# Minibinder variants against the RCK N-terminal domain of the Mycoplasma pneumoniae MG323 homolog

Target sequence: RADFCIIGLGRFGMQVAHSLKENNFTLVLIDNDQHKTNTAAQEFDHVVCCDGSNLTALAELQLEEFSAVIVGVTNIEASIMICANLRELGQKNIIARAKNEVHNRVLRTMGIREALI

Starting binder sequence: SEAGIIRGLKAKLMELIVVLMLMYGNTKMLKEDEKDPDKKVKFQEIADKIIAVVEEIRAKVDADPTPKELREMLAKGRKQYEELAQQIIDVIN

Predicted starting complex, target first:
């Protein structure tokens, strides 16, 4: 039912969320920081506090298949784990922000599209 | 199947919309952080062009398109993305 999911609600993730909302896309927003999810819930209808690097926790959300999932977390290890978990849970179109060339290469090896910014 | 082909092409166009919207958001941040008013105007113009591309893609996807129309829109949209990315770089430099 929602078009996109965004995991990681730092500056990048929130900018993506605002841009997509401005253009009438429907979103699910996820972050493991309750302060960030509480703030985002003031503007967005579907915000979940969850650690996406925890496969069991992410699986319990029973996420629908989105047109794309955007992974914008800053921690490289968490980014890789979140992408792996999303693939295991059946998400087919994952776009992740790479922080450096090594991070980008790992994501590409996993078949995850890097955001070109 | 033709239905499967259409679904696959629409998925690629939705992905292109996402990367265009990422570029839009970053362009708006570049405009916000920029102190030169002439560059601010150029960033806003690029942002407007990005939205125009997104709306064109949405219209095609929603218009009961043929596979040929979807392939053409995908090729056009990817080319427009590369051109707009270069325009952003040109303003920065």
């Amino acid at each position: 039912r929602a078009d996109f999911c965004i995991i990681g609600l730092g500056r990048f993730g929130m900018q993506v969320a605002h841009s997509l909302k401005e253009n009438n896309f429907t979103l699910v927003l996820i972050d493991n920081d309750q302060h960030k999810t509480n703030t985002a819930a003031q503007e967005f209808d579907h915000v979940v506090c969850c650690d996406g690097s925890n496969l069991t926790a992410l699986a319990e959300l029973q996420l629908e298949e989105f047109s794309a999932v955007i992974v914008g977390v800053t921690n490289i290890e968490a980014s890789i784990m979140i992408c792996a978990n999303l693939r295991e849970l059946g998400q087919k179109n994952i776009i992740a922000r790479a922080k450096n060339e090594v991070h980008n290469r790992v994501l590409r090896t996993m078949g995850i599209r890097e955001a070109l910014i | 199947s033709e239905a499967g082909i259409i679904r696959g092409l629409k998925a690629k166009l939705m992905e292109l919309i996402v990367v265009l919207m990422l570029m839009y958001g970053n362009t708006k941040m570049l405009k916000e952080d920029e102190k030169d008013p002439d560059k601010k105007v150029k960033f806003q113009e690029i942002a407007d062009k990005i939205i125009a591309v997104v709306e064109e893609i949405r219209a095609k996807v929603d218009a009961d398109p043929t596979p040929k129309e979807l392939r053409e829109m995908l090729a056009k949209g990817r080319k427009q993305y590369e051109e707009l990315a270069q325009q952003i770089i040109d303003v920065i430099n």

The target was the RCK N-terminal domain of an uncharacterized Mycoplasma pneumoniae protein, the MG323 homolog. The site combined a helix (including R11, F12, Q15, V16, S19, L20 and N23), hydrophobic strand residues (F4, I70 and I95) and loops (including N24, F25, R97 and R113 to I117). The 93-residue minibinder approached mainly through helix 1, with further contacts from helices 2 and 3. All structures and binding effects described here were computed, and none was measured.

Design 1. The starting binder, as the first lead, received E15V and L22F. Its E15 had formed a salt bridge with target R113, and L22 had touched target F12, V16 and A115. The pair was predicted to be neutral and was not kept. V15 lay against target N93, I95 and E114, and F22 against F12, Q15, V16 and L116. The new packing may have offset the lost salt bridge.

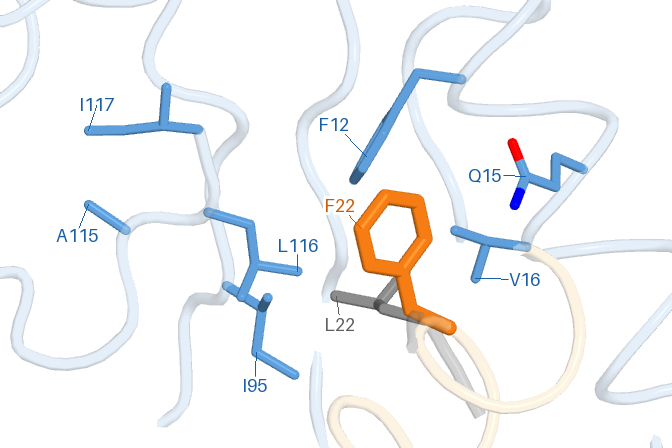
L22F near target F12, V16 and L116, with the old side chain in gray, the new one in orange and target residues in blue. Throughout, dashed lines are the polar contacts of just the one model drawn; the text goes by what most predictions agree on, which may be fewer bonds.

Design 2. M21Q changed a methionine resting on target S19, L20 and N23, and E55Y a glutamate that grazed N23. Predicted affinity decreased, and both edits were dropped. The complex could not be modelled reliably. A polar amide may suit the surface around target L20 poorly, although E55Y could also have been responsible.

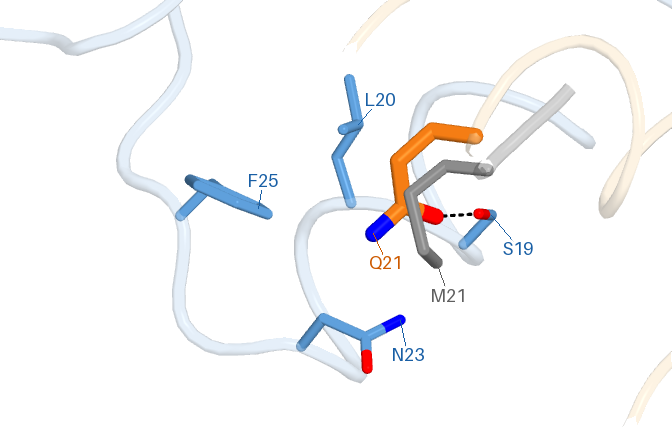
M21Q beside target S19, L20, N23 and F25.

Design 3. P65S altered a binder loop residue with no consistent target contact. It was predicted to be tolerated, without displacing the current lead. The serine also stayed clear of the target, which probably explains the result.

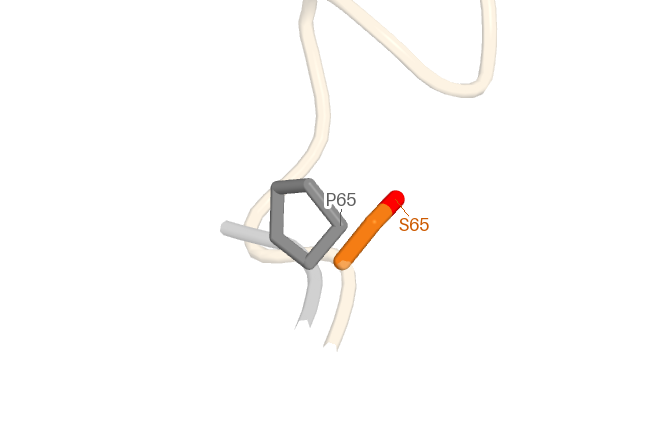
P65S, with no target residue near enough to be drawn.

Design 4. V19Q, R58F and Y81W were combined. V19 had brushed target I95, R58 had hydrogen-bonded to the target N23 backbone and leaned on F25, and Y81 had touched target L116. The set was predicted to be severely damaging and was discarded. No dependable binding arrangement emerged. Phenylalanine cannot donate the hydrogen bond that arginine made, but its share of the loss was not isolated.

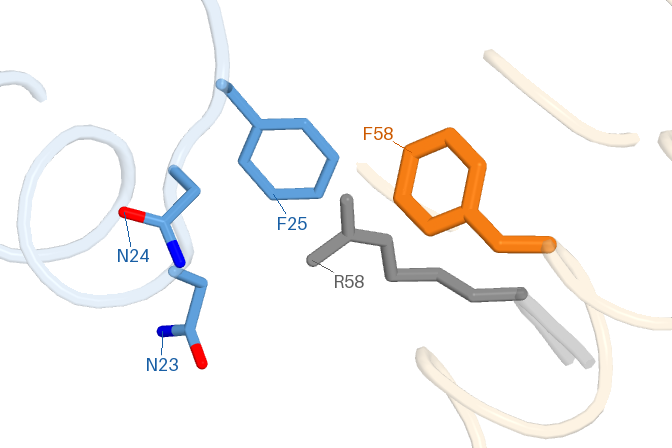
R58F with target N23, N24 and F25.

Design 5. E15Q removed the charge paired with target R113, while N26M replaced a residue at the edge of target I117. These edits were expected to hurt and were left out. The binder's placement became uncertain. The missing salt bridge seems an incomplete explanation, since design 1 had tolerated its loss.

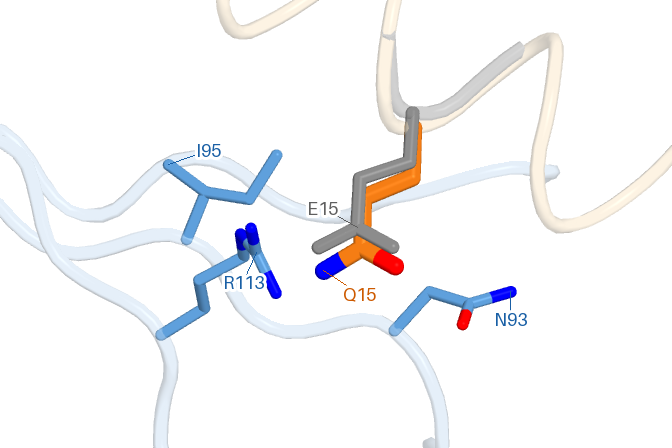
E15Q near target N93, I95 and R113.

Design 6. D33E lengthened an acidic side chain that formed a salt bridge with target R11. Predicted affinity held steady, and the current lead stood. E33 had no lasting target contact, suggesting that this bridge contributed little.

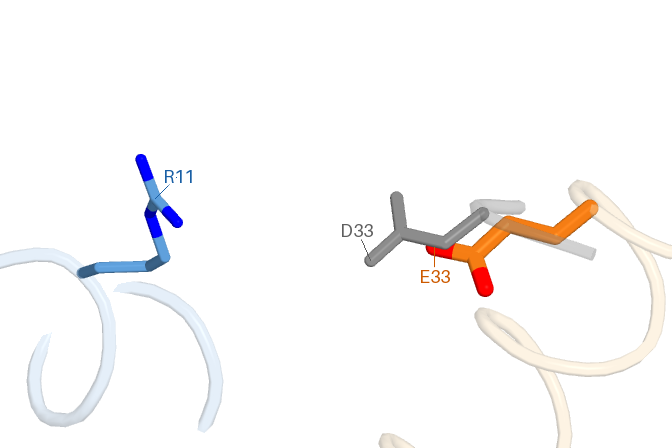
D33E and target R11.

Design 7. I51N replaced a helix 2 isoleucine that only just reached target N23. Predicted affinity increased sharply, and this design became the current lead. N51 hydrogen-bonded to target S19. Binder M14 gained contact with target F25 and binder V54 with target N23, while binder M21 and R58 lost their interactions with N23. A small amide probably suited this polar face of the target helix better than a poorly packed hydrophobic group.

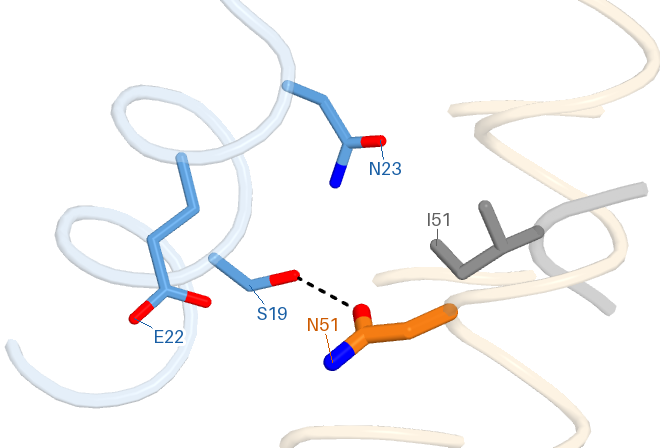
I51N beside target S19, E22 and N23.

Design 8. M14W and L22Y enlarged two helix 1 residues, the first lying on target F4 and F25 and the second on F12, I95 and A115. The combination was predicted to be deleterious and was not retained. W14 added target D3 to its neighbours, and Y22 hydrogen-bonded to target E114 and the A96 backbone. These added contacts did not explain the decline, though crowding or burial of the hydroxyl might.

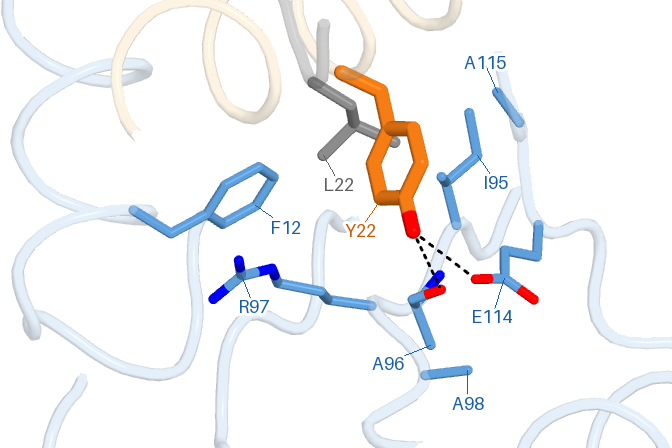
L22Y among target F12, I95, A96 and E114.

Design 9. L22V, N51Y and R58I were made together. L22 had touched target F12, I95 and A115, while N51 and R58 had hydrogen-bonded to target S19 and the N24 backbone, respectively. Predicted affinity decreased steeply, and the set was rejected. No credible complex was obtained. Shortening the leucine while replacing both hydrogen-bonding residues probably removed several supports at once.

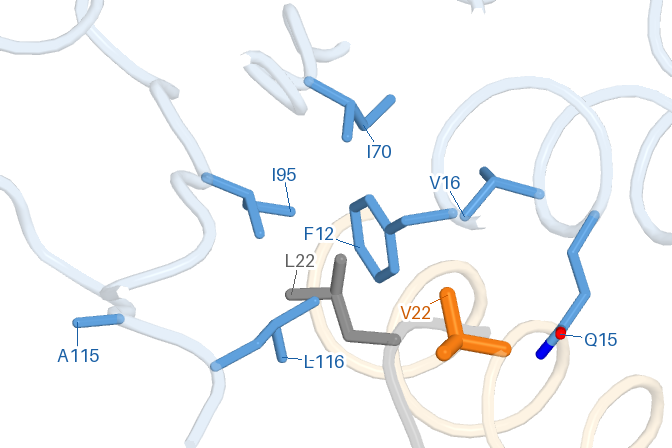
L22V near target F12, I70, I95 and A115.

Design 10. N26D was paired with D33E. N26 had rested against target I117, and D33 had bridged to target R11. The design was predicted to be slightly beneficial and became the current lead. D26 formed a salt bridge with target R97, whereas E33 lost R11. The new charge pair may account for the small gain, since D33E alone had been neutral earlier.

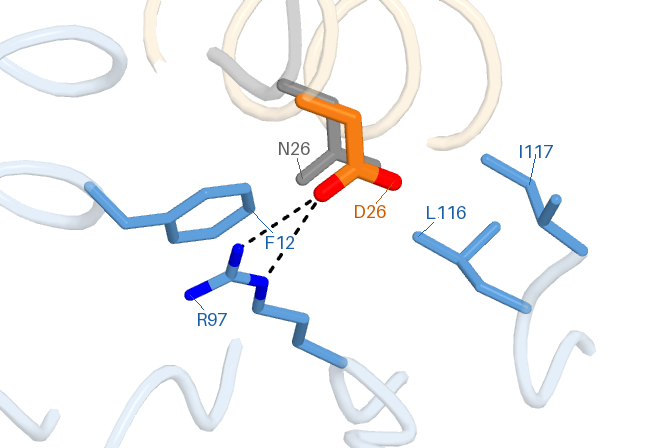
N26D with target F12, R97, L116 and I117.

Design 11. K28Y replaced a lysine lying along target Q15. The edit was predicted to be neutral and was not adopted. Y28 kept that contact, while binder E32 lost its hydrogen bond to Q15. Either a ring or a long aliphatic chain apparently served here.

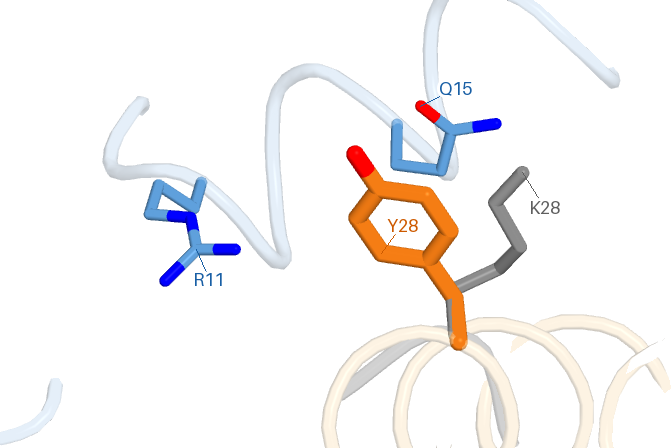
K28Y beside target R11 and Q15.

Design 12. The edits were V18A, V19K and E55K. V18 had sat on target F4, I70 and I95, V19 had lacked a stable partner, and E55 had made a backbone hydrogen bond with target N23. The set was predicted to be highly advantageous and was carried forward as the current lead. A18 retained target F4 and I70, while K19 and K55 merely skimmed I95 and N23, respectively. Binder M14, I17 and M21 gained contacts with target D3, F4 and V16, in that order. Alanine may have let helix 1 settle closer, but its effect could not be separated from that of the lysines.

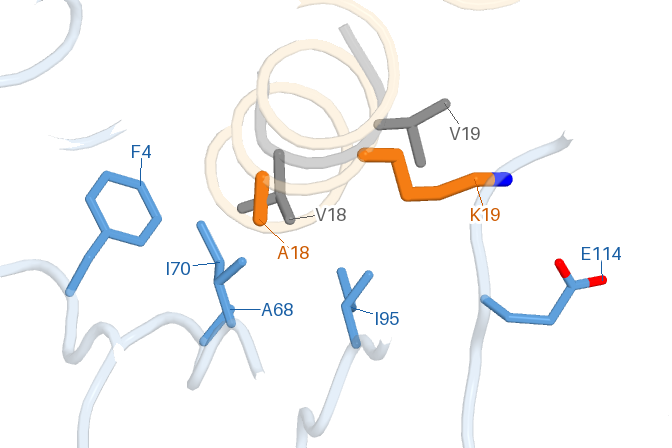
V18A and V19K near target F4, I70, I95 and E114.

Design 13. D26N reverted the aspartate that bridged to target R97. Predicted affinity was essentially unchanged, so D26 stayed. N26 hydrogen-bonded to target R97 and the A115 backbone and touched I117, plausibly compensating for the charge pair.

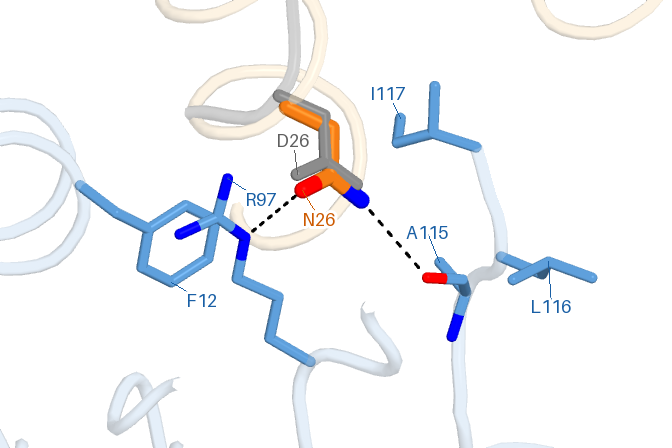
D26N with target R97, A115 and I117.

Design 14. E33D shortened a glutamate that had no persistent target partner. The reversal was predicted to be neutral, and E33 remained. D33 made only marginal contact with target R11, again suggesting that the choice of acid mattered little.

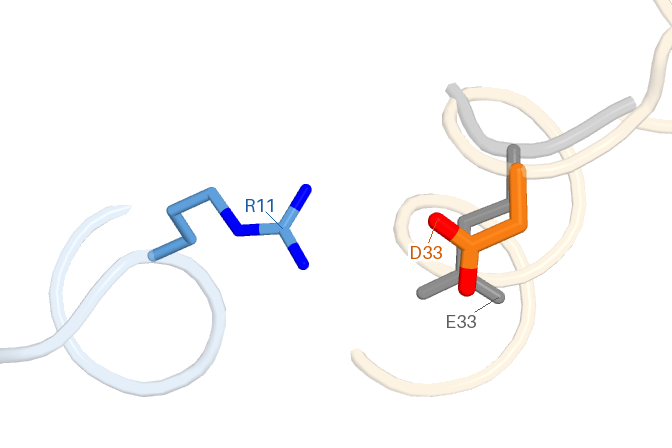
E33D and target R11.

Design 15. M21I changed the residue covering target V16, S19 and L20, and I88M a helix 3 residue without regular target contact. The pair was expected to hurt and was set aside. I21 kept the same neighbours and M88 reached target L116, but binder A18 lost target I70 and binder L22 lost target A115. A β-branched residue at position 21 may have disturbed the seating of helix 1, although I88M could have contributed.

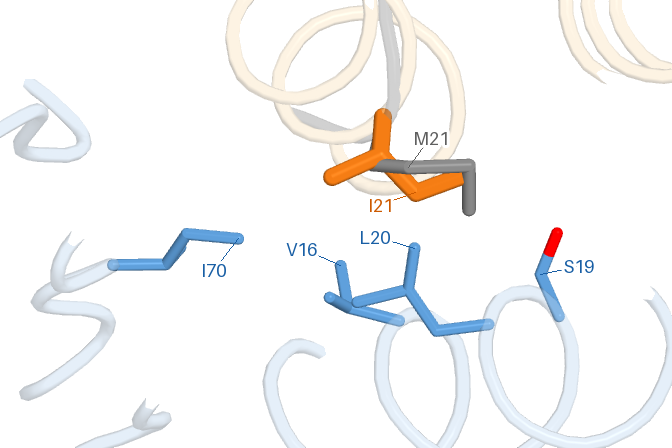
M21I against target V16, S19, L20 and I70.

Design 16. E15V, K28M and P65S were combined. E15 had paired with target R113, K28 had touched target Q15, and P65 had lain outside the interface. Together they were predicted to be tolerated, leaving the current lead in place. V15 met target N93 and R113, M28 kept Q15, and S65 remained unengaged. As in design 1, packing may have substituted for the salt bridge.

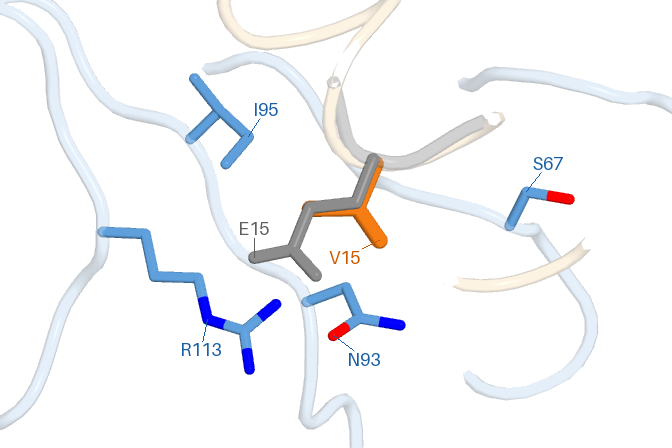
E15V near target S67, N93, I95 and R113.

Design 17. R58M replaced the arginine that hydrogen-bonded to the target N24 backbone and lay across F25. Predicted affinity decreased, and R58 was retained. M58 still touched target F25 but made no hydrogen bond, and binder M21 lost target V16 and S19. The arginine's polar tip therefore probably helped position the binder, consistent with designs 4 and 9.

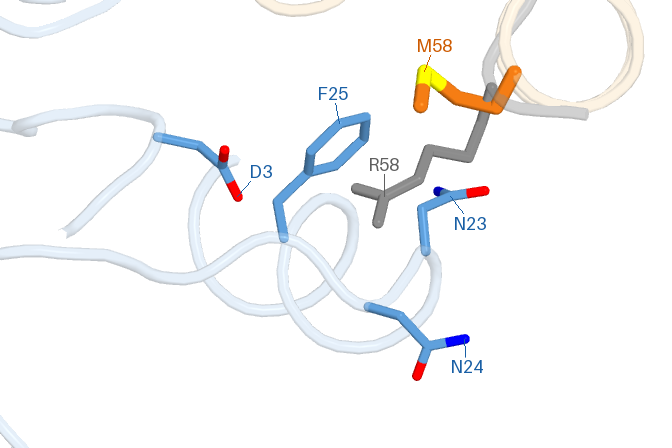
R58M beside target D3, N23, N24 and F25.

Design 12 was the best overall, with predicted affinity far above that of the starting binder. It carried V18A, V19K, N26D, D33E, I51N and E55K.

Final binder sequence: SEAGIIRGLKAKLMELIAKLMLMYGDTKMLKEEEKDPDKKVKFQEIADKINAVVKEIRAKVDADPTPKELREMLAKGRKQYEELAQQIIDVIN

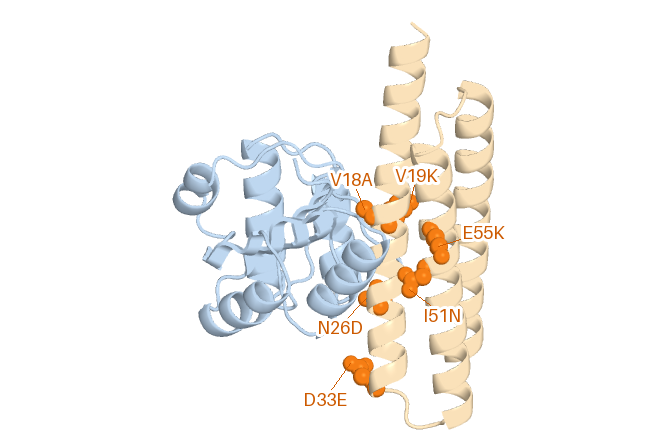
The final complex, with the target in pale blue, the binder in pale orange and side chains that differ from the start as orange spheres.

The predictions favored a hydrophobic helix 1 face of moderate bulk: binder M14 and I17 on target F4 and F25, A18 on target F4 and I70, M21 along target V16, S19 and L20, and L22 between target F12 and I95. On helix 2 they favored two hydrogen-bonding side chains, N51 to target S19 and R58 to the target N24 backbone, each supported by a single-edit comparison. Binder A18, K19 and K55 were favored only as a group. The salt bridges from binder positions 15, 26 and 33 appeared replaceable, and positions 28 and 65 were permissive.

The predictions argued against hydrophobic residues at binder positions 51 and 58. Less firmly, because the edits came in combinations, they disfavored glutamine or isoleucine at 21, valine at 22, and tryptophan at 14 together with tyrosine at 22, although a design with phenylalanine at 22 was tolerated.